Interviewer: The target is a DUF2511 domain-containing protein from Chryseobacterium, and the binder is a nanobody, numbered sequentially along its chain.
Target sequence: MSCNSTEHKTLKFTKANYNGKWPFSVSQVEIYCSGYSQIYCKADNGKTYALNGSAKGASHNDPSISKVEEIWLDDPDWEGLKISYGDFITQGLILCENR
Starting binder: QVQLVESGGGLVQAGGSLRLSCAVSGRTSDILAMGWFRQAPGKEREFVATIFVRSGSTLYADSVKGRFTISRDTAKNMVFLQMNSLKIEDTALYYCAVVLPSSEYSSSPDDLDLYWGQGTQVTVSS

A model of the two together, with the target as the first chain:
């Protein structure tokens, strides 16, 4: 029997709850931790993205996990750079430690 | 190693305010984030607020947004939680937390150490 049902502690980021430069083209993401340190977000477009190297490595052959570049915004203040989403990874790792 | 000492808890009537403080000492130069969690009796510890050190950004749980404000004093390595419009459901043991990379040499945040204080009790009465 395969148990694919998991209850993840998630944390919602929206512009209302996050007082910083918003890095995504979607308006809401739910961050969660899987395994030891894999950080994902489920966006309000219904898709799930791997945010850090651990998650990208674990999901590289998983068609249900989309590439974050699909929603990752360019920084209007710094030509050639993306808006950092490091805070989202940090918060996700805190969720890993808080389980 | 990091040591955290919370203070400022107490008994307050609903609608009132409290300001929690957390003094952080030890290996403080590598701190990536500082935050507050809380645990009510019989419940899981839940997220309240985070302040991210590099960006200065803040994040709040939905249940406290607009009522609580996290801030920090970088010169004194302190983090604060201003709690306004307190409700009975805010009654809990409040924990300060800080997050550091597990190694000074880590270029990736995939391996973090989370340090907790012992907590300060907030009790909101009707």
């Amino acid at each position: 029997m395969s148990c694919n049902s998991t209850e993840h502690k998630t944390l919602k980021f929206t512009k209302a709850n996050y007082n910083g430069k918003w890095p995504f083209s979607v308006s809401q993401v739910e961050i969660y931790c899987s395994g030891y340190s894999q950080i994902y977000c489920k966006a309000d477009n219904g898709k799930t993205y791997a945010l850090n190297g651990s998650a990208k490595g674990a999901s590289h052959n998983d068609p249900s996990i989309s590439k974050v570049e699909e929603i990752w915004l360019d920084d209007p203040d710094w030509e050639g750079l993306k808006i950092s989403y490091g805070d989202f990874i940090t918060q996700g790792l805190i969720l890993c430690e808080n389980r | 190693q990091v040591q955290l000492v919370e203070s400022g808890g107490g008994l307050v009537q609903a609608g009132g305010s409290l300001r929690l403080s957390c003094a952080v000492s030890g290996r403080t130069s590598d701190i990536l984030a500082m935050g507050w969690f809380r645990q009510a009796p019989g419940k899981e510890r839940e997220f309240v607020a985070t302040i991210f050190v590099r960006s200065g950004s803040t994040l709040y749980a939905d249940s406290v947004k607009g009522r609580f404000t996290i801030s920090r004093d970088t010169a004194k390595n302190m983090v604060f939680l201003q709690m306004n419009s307190l409700k009975i459901e805010d009654t809990a043991l409040y924990y300060c937390a800080v997050v550091l990379p597990s190694s000074e040499y880590s270029s990736s945040p995939d391996d973090l150490d989370l340090y907790w204080g012992q907590g300060t009790q907030v009790t909101v009465s009707s």
Every structure and binding outcome discussed here comes from a structure prediction model, not from an experiment.
Trial 1 makes L59K + L112Y + L114Y on the starting design. L59, in CDR2, packs against target residues L11, F13, N17, Y18 and Q91. In CDR3, L112 rests on target L93 and L114 on target E97. What happens?

Designer: The combination is predicted to destabilize the complex, so the starting design remains the running best. The model no longer settles on a reliable pose, which leaves no new contacts to read. K59 would put a charge among largely greasy neighbours, a plausible problem, but the three substitutions came together and none can be singled out.

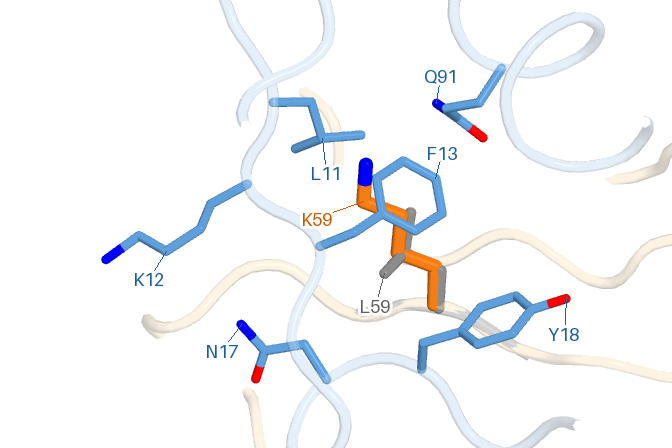
Close-up of L59K, with the old side chain in gray, the new one in orange and target residues L11, K12, F13, N17, Y18 and Q91 in blue. Each close-up shows one of several predicted models, with close polar atoms joined by dashes; the text follows the consensus of the predictions, so the two can differ.

Interviewer: Trial 2 is Y105D + S108D + L114I, all in CDR3. Y105 and S108 have no steady contact with the target, while L114 packs on target E97. How does it compare?

Designer: It is superior by a wide margin, a large predicted gain, and becomes the running best. I114 now reaches target I94 as well as E97, and the binder's D110 adds packing on target L93. The new acids at 105 and 108 still touch nothing steadily. Greasy contact with I94 may help, but the contacts don't show how the gain divides among the substitutions.

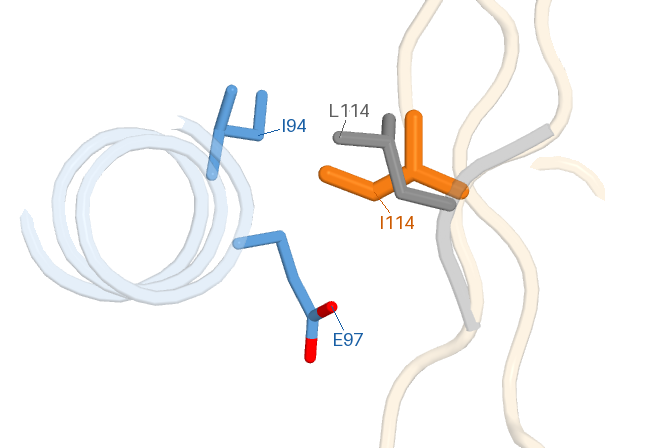
Close-up of L114I, with target residues I94 and E97.

Interviewer: Trial 3 returns to CDR2 with L59V alone. L59 still packs on target L11, F13, N17, Y18 and Q91. What does valine do there?

Designer: It is predicted to destabilize the complex severely, and the running best is unchanged. No dependable pose comes out, so the replacement contacts are unknown. Valine is just as greasy but smaller, so it may fill this site less well.

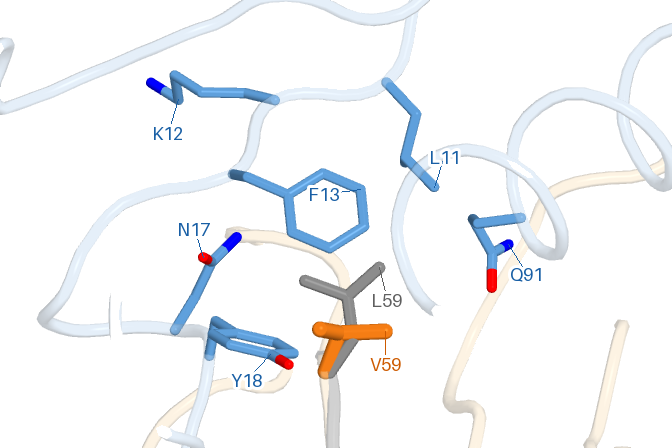
Close-up of L59V, with target residues L11, K12, F13, N17, Y18 and Q91.

Interviewer: Trial 4 is L59I, at the same position and facing the same target residues. Isoleucine matches leucine in size. Where does that land?

Designer: Far below the running best, which stays in place. Once more the prediction gives no trustworthy pose. Since size and greasiness are nearly identical, the likely difference is shape: isoleucine branches closer to the backbone than leucine does.

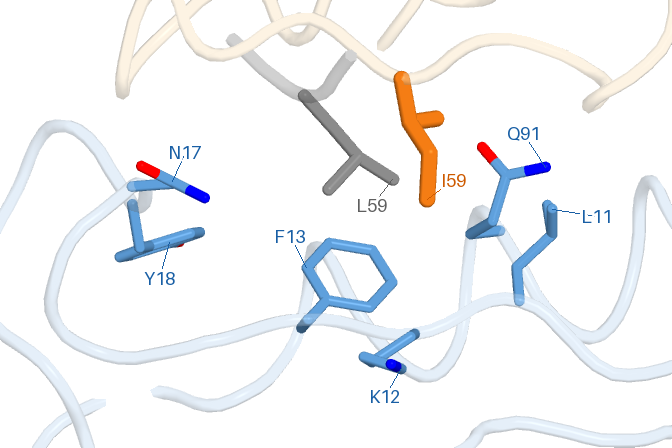
Close-up of L59I, with target residues L11, K12, F13, N17, Y18 and Q91.

Interviewer: Trial 5 is S107G + D110S + I114L, all in CDR3. S107 has no steady contact. D110 hydrogen-bonds to target N52 and S54 and packs on N52 and L93, while I114 packs on target I94 and E97. The outcome?

Designer: A large predicted loss, and the design is not carried forward. The binding pose becomes uncertain, so none of the new side chains can be placed. D110S removes a negative charge from a residue that was well engaged, which may contribute, but the trial cannot separate it from the other two substitutions.

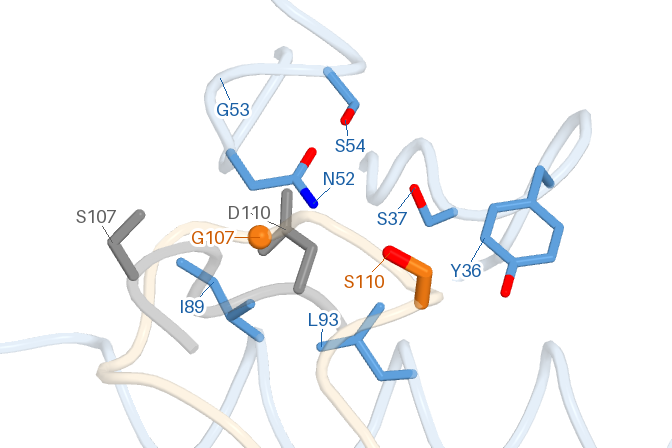
Close-up of D110S and S107G, with target residues Y36, S37, N52, G53, S54, I89 and L93.

Interviewer: Trial 6 is F52H. F52 sits in CDR2 and packs on target Y18, D87, T90 and Q91. Does another aromatic ring serve?

Designer: Not by this prediction: the substitution is far inferior by the score, and F52 stays in the running best. The model finds no pose it can stand behind. Histidine keeps a ring, but a smaller and more polar one, so it probably gives weaker greasy packing.

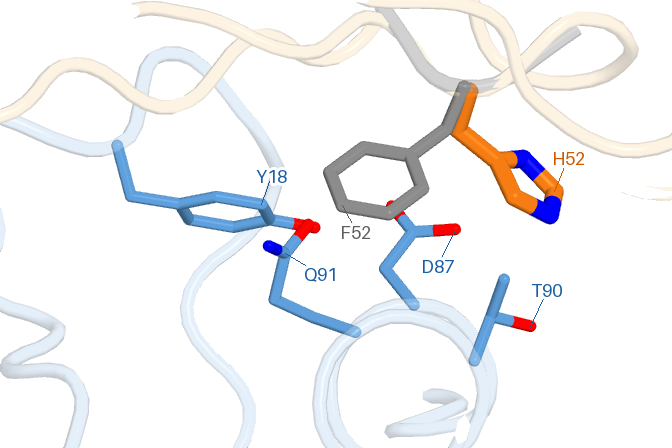
Close-up of F52H, with target residues Y18, D87, T90 and Q91.

Interviewer: Trial 7 is I114V. I114, near the end of CDR3, packs on target I94 and E97. What does losing one carbon do?

Designer: It is predicted to stabilize the complex, and V114 enters the running best. The contact with target I94 survives, while E97 is exchanged for R99. The smaller side chain may simply fit better here, though the contacts alone don't prove that.

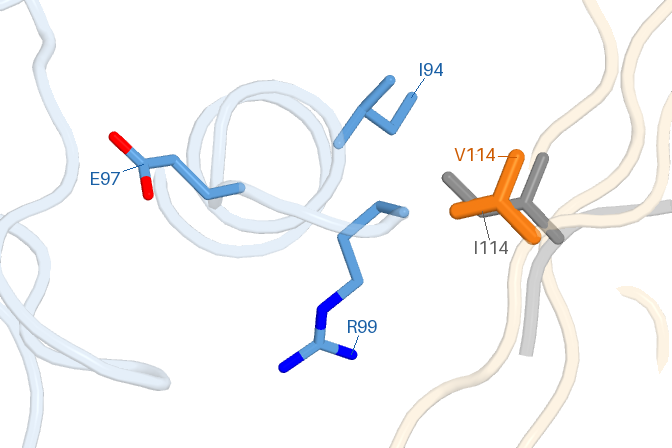
Close-up of I114V, with target residues I94, E97 and R99.

Interviewer: Trial 8 is L59N, back at the CDR2 leucine that packs on target L11, F13, N17, Y18 and Q91. Now the side chain is polar. What follows?

Designer: The complex is predicted to be much less stable, so L59 is kept. With no firm pose, there is no sign of asparagine making up for the lost packing. Its polar group is likely a poor match for target L11 and F13.

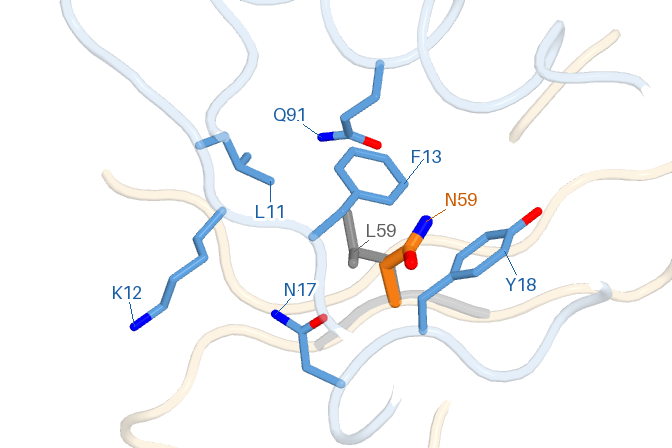
Close-up of L59N, with target residues L11, K12, F13, N17, Y18 and Q91.

Interviewer: Trial 9 is F52M, replacing the ring that packs on target Y18, D87, T90 and Q91 with a flexible, greasy chain. How does that fare?

Designer: It brings a large predicted loss, and the running best stands. Here the binder is placed differently on the target, with M52 against target E79 and L81 instead of its former neighbours. Methionine is greasy but not aromatic, so the flat ring may matter in holding the original placement.

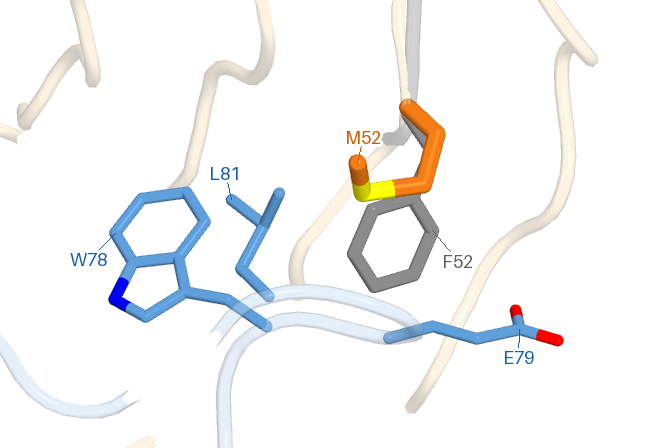
Close-up of F52M in its altered placement, with target residues W78, E79 and L81.

Interviewer: Trial 10 is V114F. V114 packs on target I94 and R99. What does a much larger side chain do?

Designer: It scores far below the running best and is dropped. F114 does touch target L93, I94 and E97, and the framework residues F37 and R45 pick up contacts with target N98. Meanwhile CDR2 loosens: F52 loses Y18, S57 loses its hydrogen bond to D87, and T58 loses its backbone pairing with N19. The bulk of phenylalanine may be what disturbs the fit elsewhere.

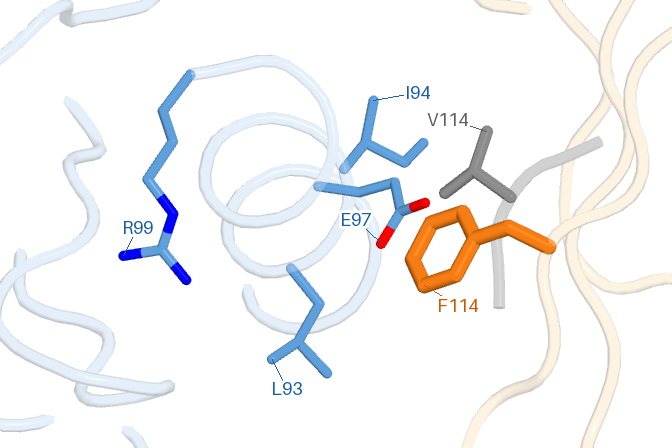
Close-up of V114F, with target residues L93, I94, E97 and R99.

Interviewer: Trial 11 is L112V. L112, in CDR3, packs on target L93, and its backbone hydrogen-bonds to target R99. What changes?

Designer: The substitution is superior by the score, and V112 joins the running best. Packing on L93 is retained, but the backbone hydrogen bond to R99 disappears. The listed contacts therefore don't explain the predicted gain; a better fit for the smaller side chain is only a guess.

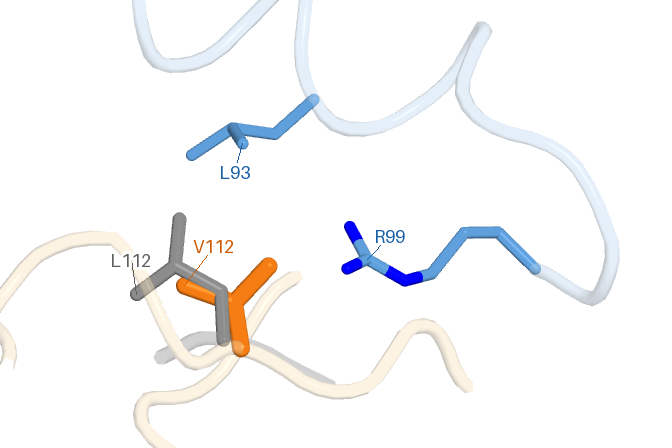
Close-up of L112V, with target residues L93 and R99.

Interviewer: Trial 12 is F52E, which puts a negative charge where F52 packs on target Y18, D87, T90 and Q91. The result?

Designer: Strongly destabilizing, according to the prediction, so F52 remains. No convincing pose emerges. Glutamate gives up the greasy ring and would bring a negative charge close to target D87, which likely repels it.

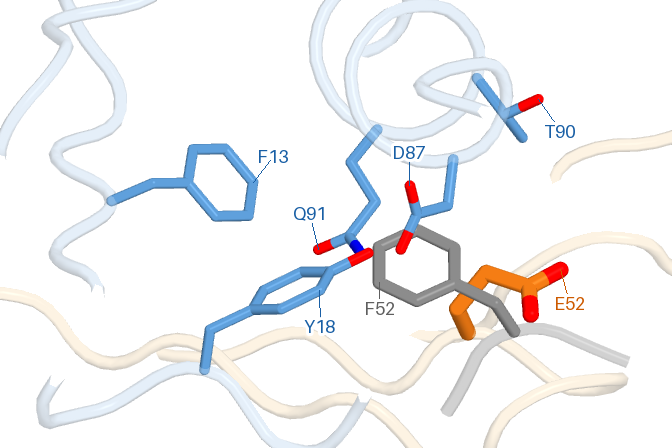
Close-up of F52E, with target residues F13, Y18, D87, T90 and Q91.

Interviewer: Trial 13 is V112P. V112 packs on target L93. Can proline stand in?

Designer: The prediction says no, by a large margin, and V112 is retained. P112 still packs on L93, but neighbouring D110 loses its own packing on that residue. Proline restricts the backbone, which may upset the loop; the contact changes look small beside the size of the loss.

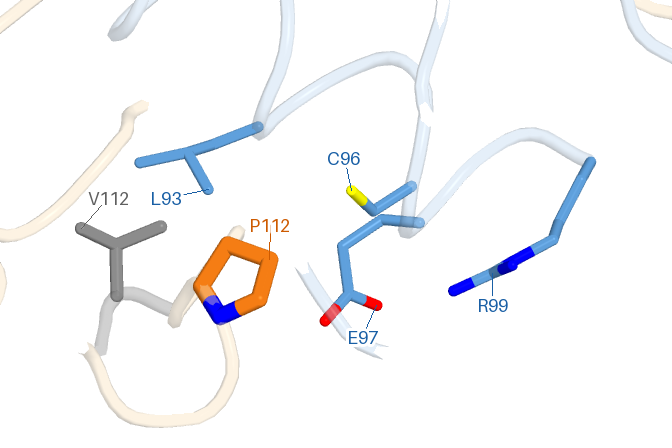
Close-up of V112P, with target residues L93, C96, E97 and R99.

Interviewer: Trial 14 is A33S + D110Q + V112W. A33, in CDR1, only grazes target T90. D110 hydrogen-bonds to target N52 and packs on N52 and L93, and V112 packs on L93. What does the set do?

Designer: It is inferior by the score, and the running best holds. S33 still grazes T90. Q110 leaves N52 and L93 for a slight brush with target Y36 and S37. W112 keeps L93 and gains a backbone hydrogen bond to R99. Elsewhere, T50, F52 and V99 gain packing on target Q91, F13 and T90 respectively, while S57 loses its hydrogen bond to D87 and L59 its packing on L11. Losing the charge at 110 may hurt, but the blame can't be assigned.

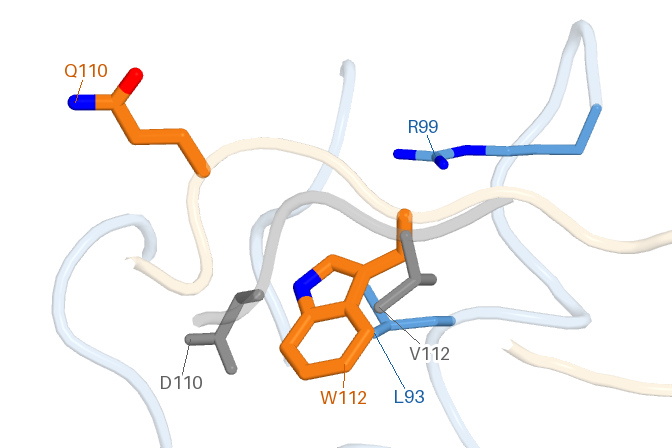
Close-up of D110Q and V112W, with target residues L93 and R99.

Interviewer: Trial 15 is S29F + L100S + V114I. S29, in CDR1, and L100, in CDR3, have no steady contact; V114 packs on target I94 and R99. Where does this come out?

Designer: Level with the running best, which is therefore kept. F29 and S100 still find no steady partner, and I114 holds I94 but lets go of R99. V99 gains packing on target T90 and V112 a backbone hydrogen bond to R99, while S57 loses its hydrogen bond to D87. Gains and losses may offset each other, and the trial can't show what each substitution does alone.

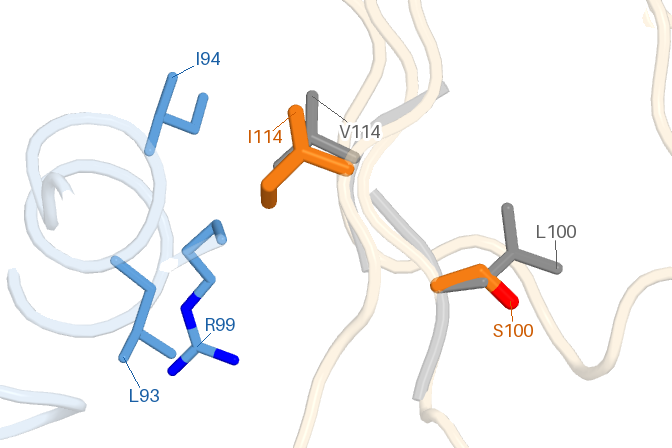
Close-up of V114I and L100S, with target residues L93, I94 and R99.

Interviewer: Trial 16 is T50P. T50, in CDR2, hydrogen-bonds to target Q91. What does proline do to that?

Designer: It is predicted to destabilize the complex badly, and T50 stays. The model offers no reliable pose. Proline lacks threonine's hydroxyl and stiffens the backbone, and either could be responsible.

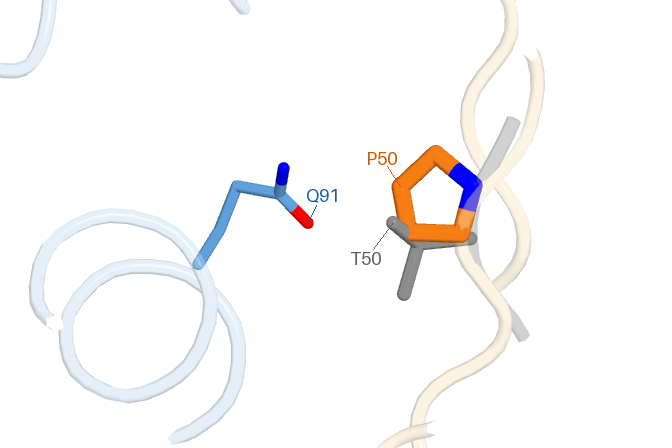
Close-up of T50P, with target residue Q91.

Interviewer: Trial 17 is T58I. T58, in CDR2, pairs with target N19 backbone to backbone. Does the side chain matter?

Designer: Hardly, it seems: the score is essentially unchanged, and the running best is not replaced. I58 keeps the backbone pairing with N19, and V112 gains a backbone hydrogen bond to R99. Because the contact at 58 runs through the backbone, a change of side chain may count for little.

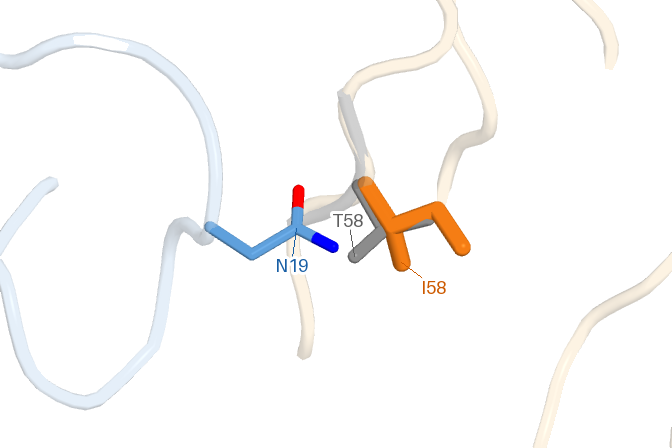
Close-up of T58I, with target residue N19.

Interviewer: Trial 18 is L59R, a long, positively charged side chain in place of the leucine that packs on target L11, F13, N17, Y18 and Q91. How does it score?

Designer: Far worse, so leucine is retained. The pose is again unresolved. A charged group is probably costly beside target L11 and F13.

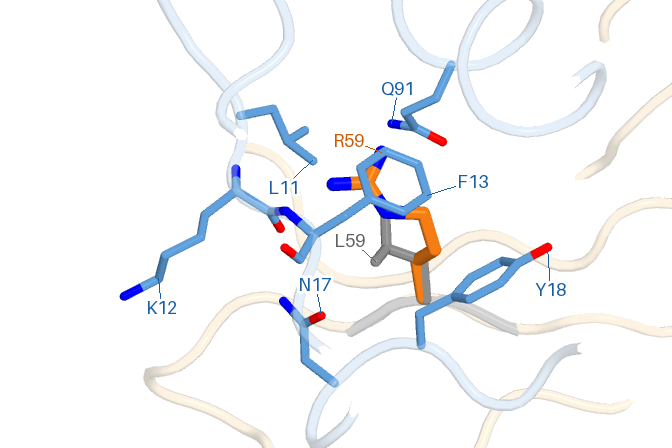
Close-up of L59R, with target residues L11, K12, F13, N17, Y18 and Q91.

Interviewer: Trial 19 is T58L, at the position whose backbone pairs with target N19. What does leucine bring?

Designer: No real difference in predicted stability, so the running best is left as it is. L58 keeps the backbone pairing and also packs on N19, while the salt bridge from the binder's E44 to target K9 is lost. Those changes may cancel out.

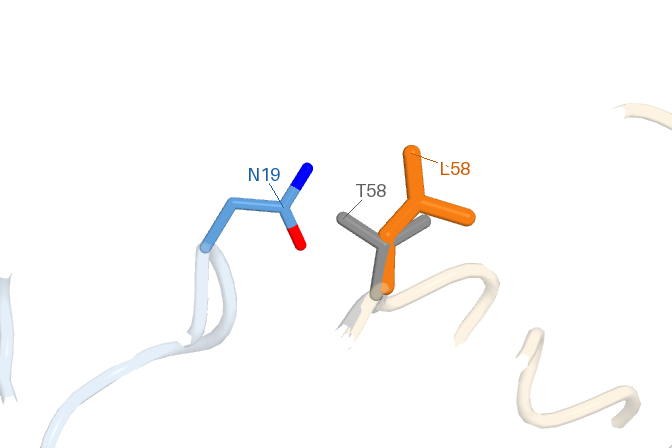
Close-up of T58L, with target residue N19.

Interviewer: Which design stands as the overall best, and what does it look like?

Designer: The one reached in trial 11. It carries Y105D, S108D, L112V and L114V relative to the start, and is predicted to be far better than it.
Best design: QVQLVESGGGLVQAGGSLRLSCAVSGRTSDILAMGWFRQAPGKEREFVATIFVRSGSTLYADSVKGRFTISRDTAKNMVFLQMNSLKIEDTALYYCAVVLPSSEDSSDPDDVDVYWGQGTQVTVSS

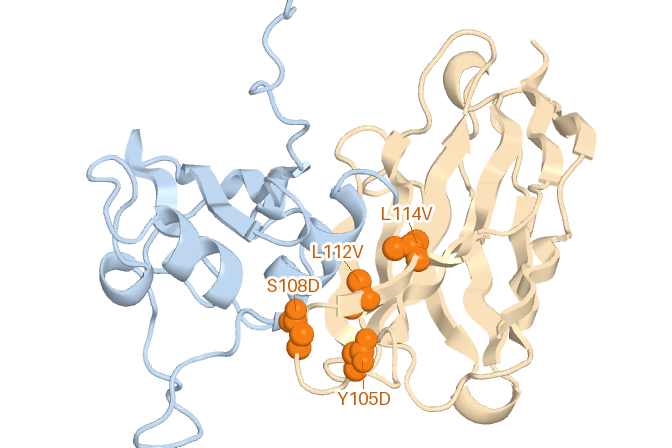
The whole complex, with the target in pale blue, the binder in pale orange and the side chains that differ from the start as orange spheres.

Interviewer: So what does this target want from a binder?

Designer: The predictions favor a greasy anchor in CDR2. Position 59 wants leucine specifically, against target L11, F13, N17, Y18 and Q91: valine, isoleucine, asparagine and arginine all fail there, and lysine fails in company. Position 52 wants phenylalanine against Y18, D87, T90 and Q91; histidine, methionine and glutamate are all poor substitutes. Threonine at 50 is worth keeping for Q91, and proline is to be avoided there. Position 58 tolerates threonine, isoleucine or leucine, since its backbone does the pairing with N19.

In CDR3, the predictions favor small, greasy side chains against the patch around target L93 and I94. Valine beats leucine at 112, where proline does badly. Valine beats isoleucine at 114, where phenylalanine is too disruptive, although isoleucine breaks even when it arrives with other substitutions. An acid at 110, facing N52, looks worth keeping, but both trials that removed it changed other residues too. The acids at 105 and 108 came in with a large predicted gain, yet their own share is unknown. The salt bridges from E44 to target K9 and from D62 to target K12 suit the target's positive charges, but neither binder residue was varied, so their value remains open.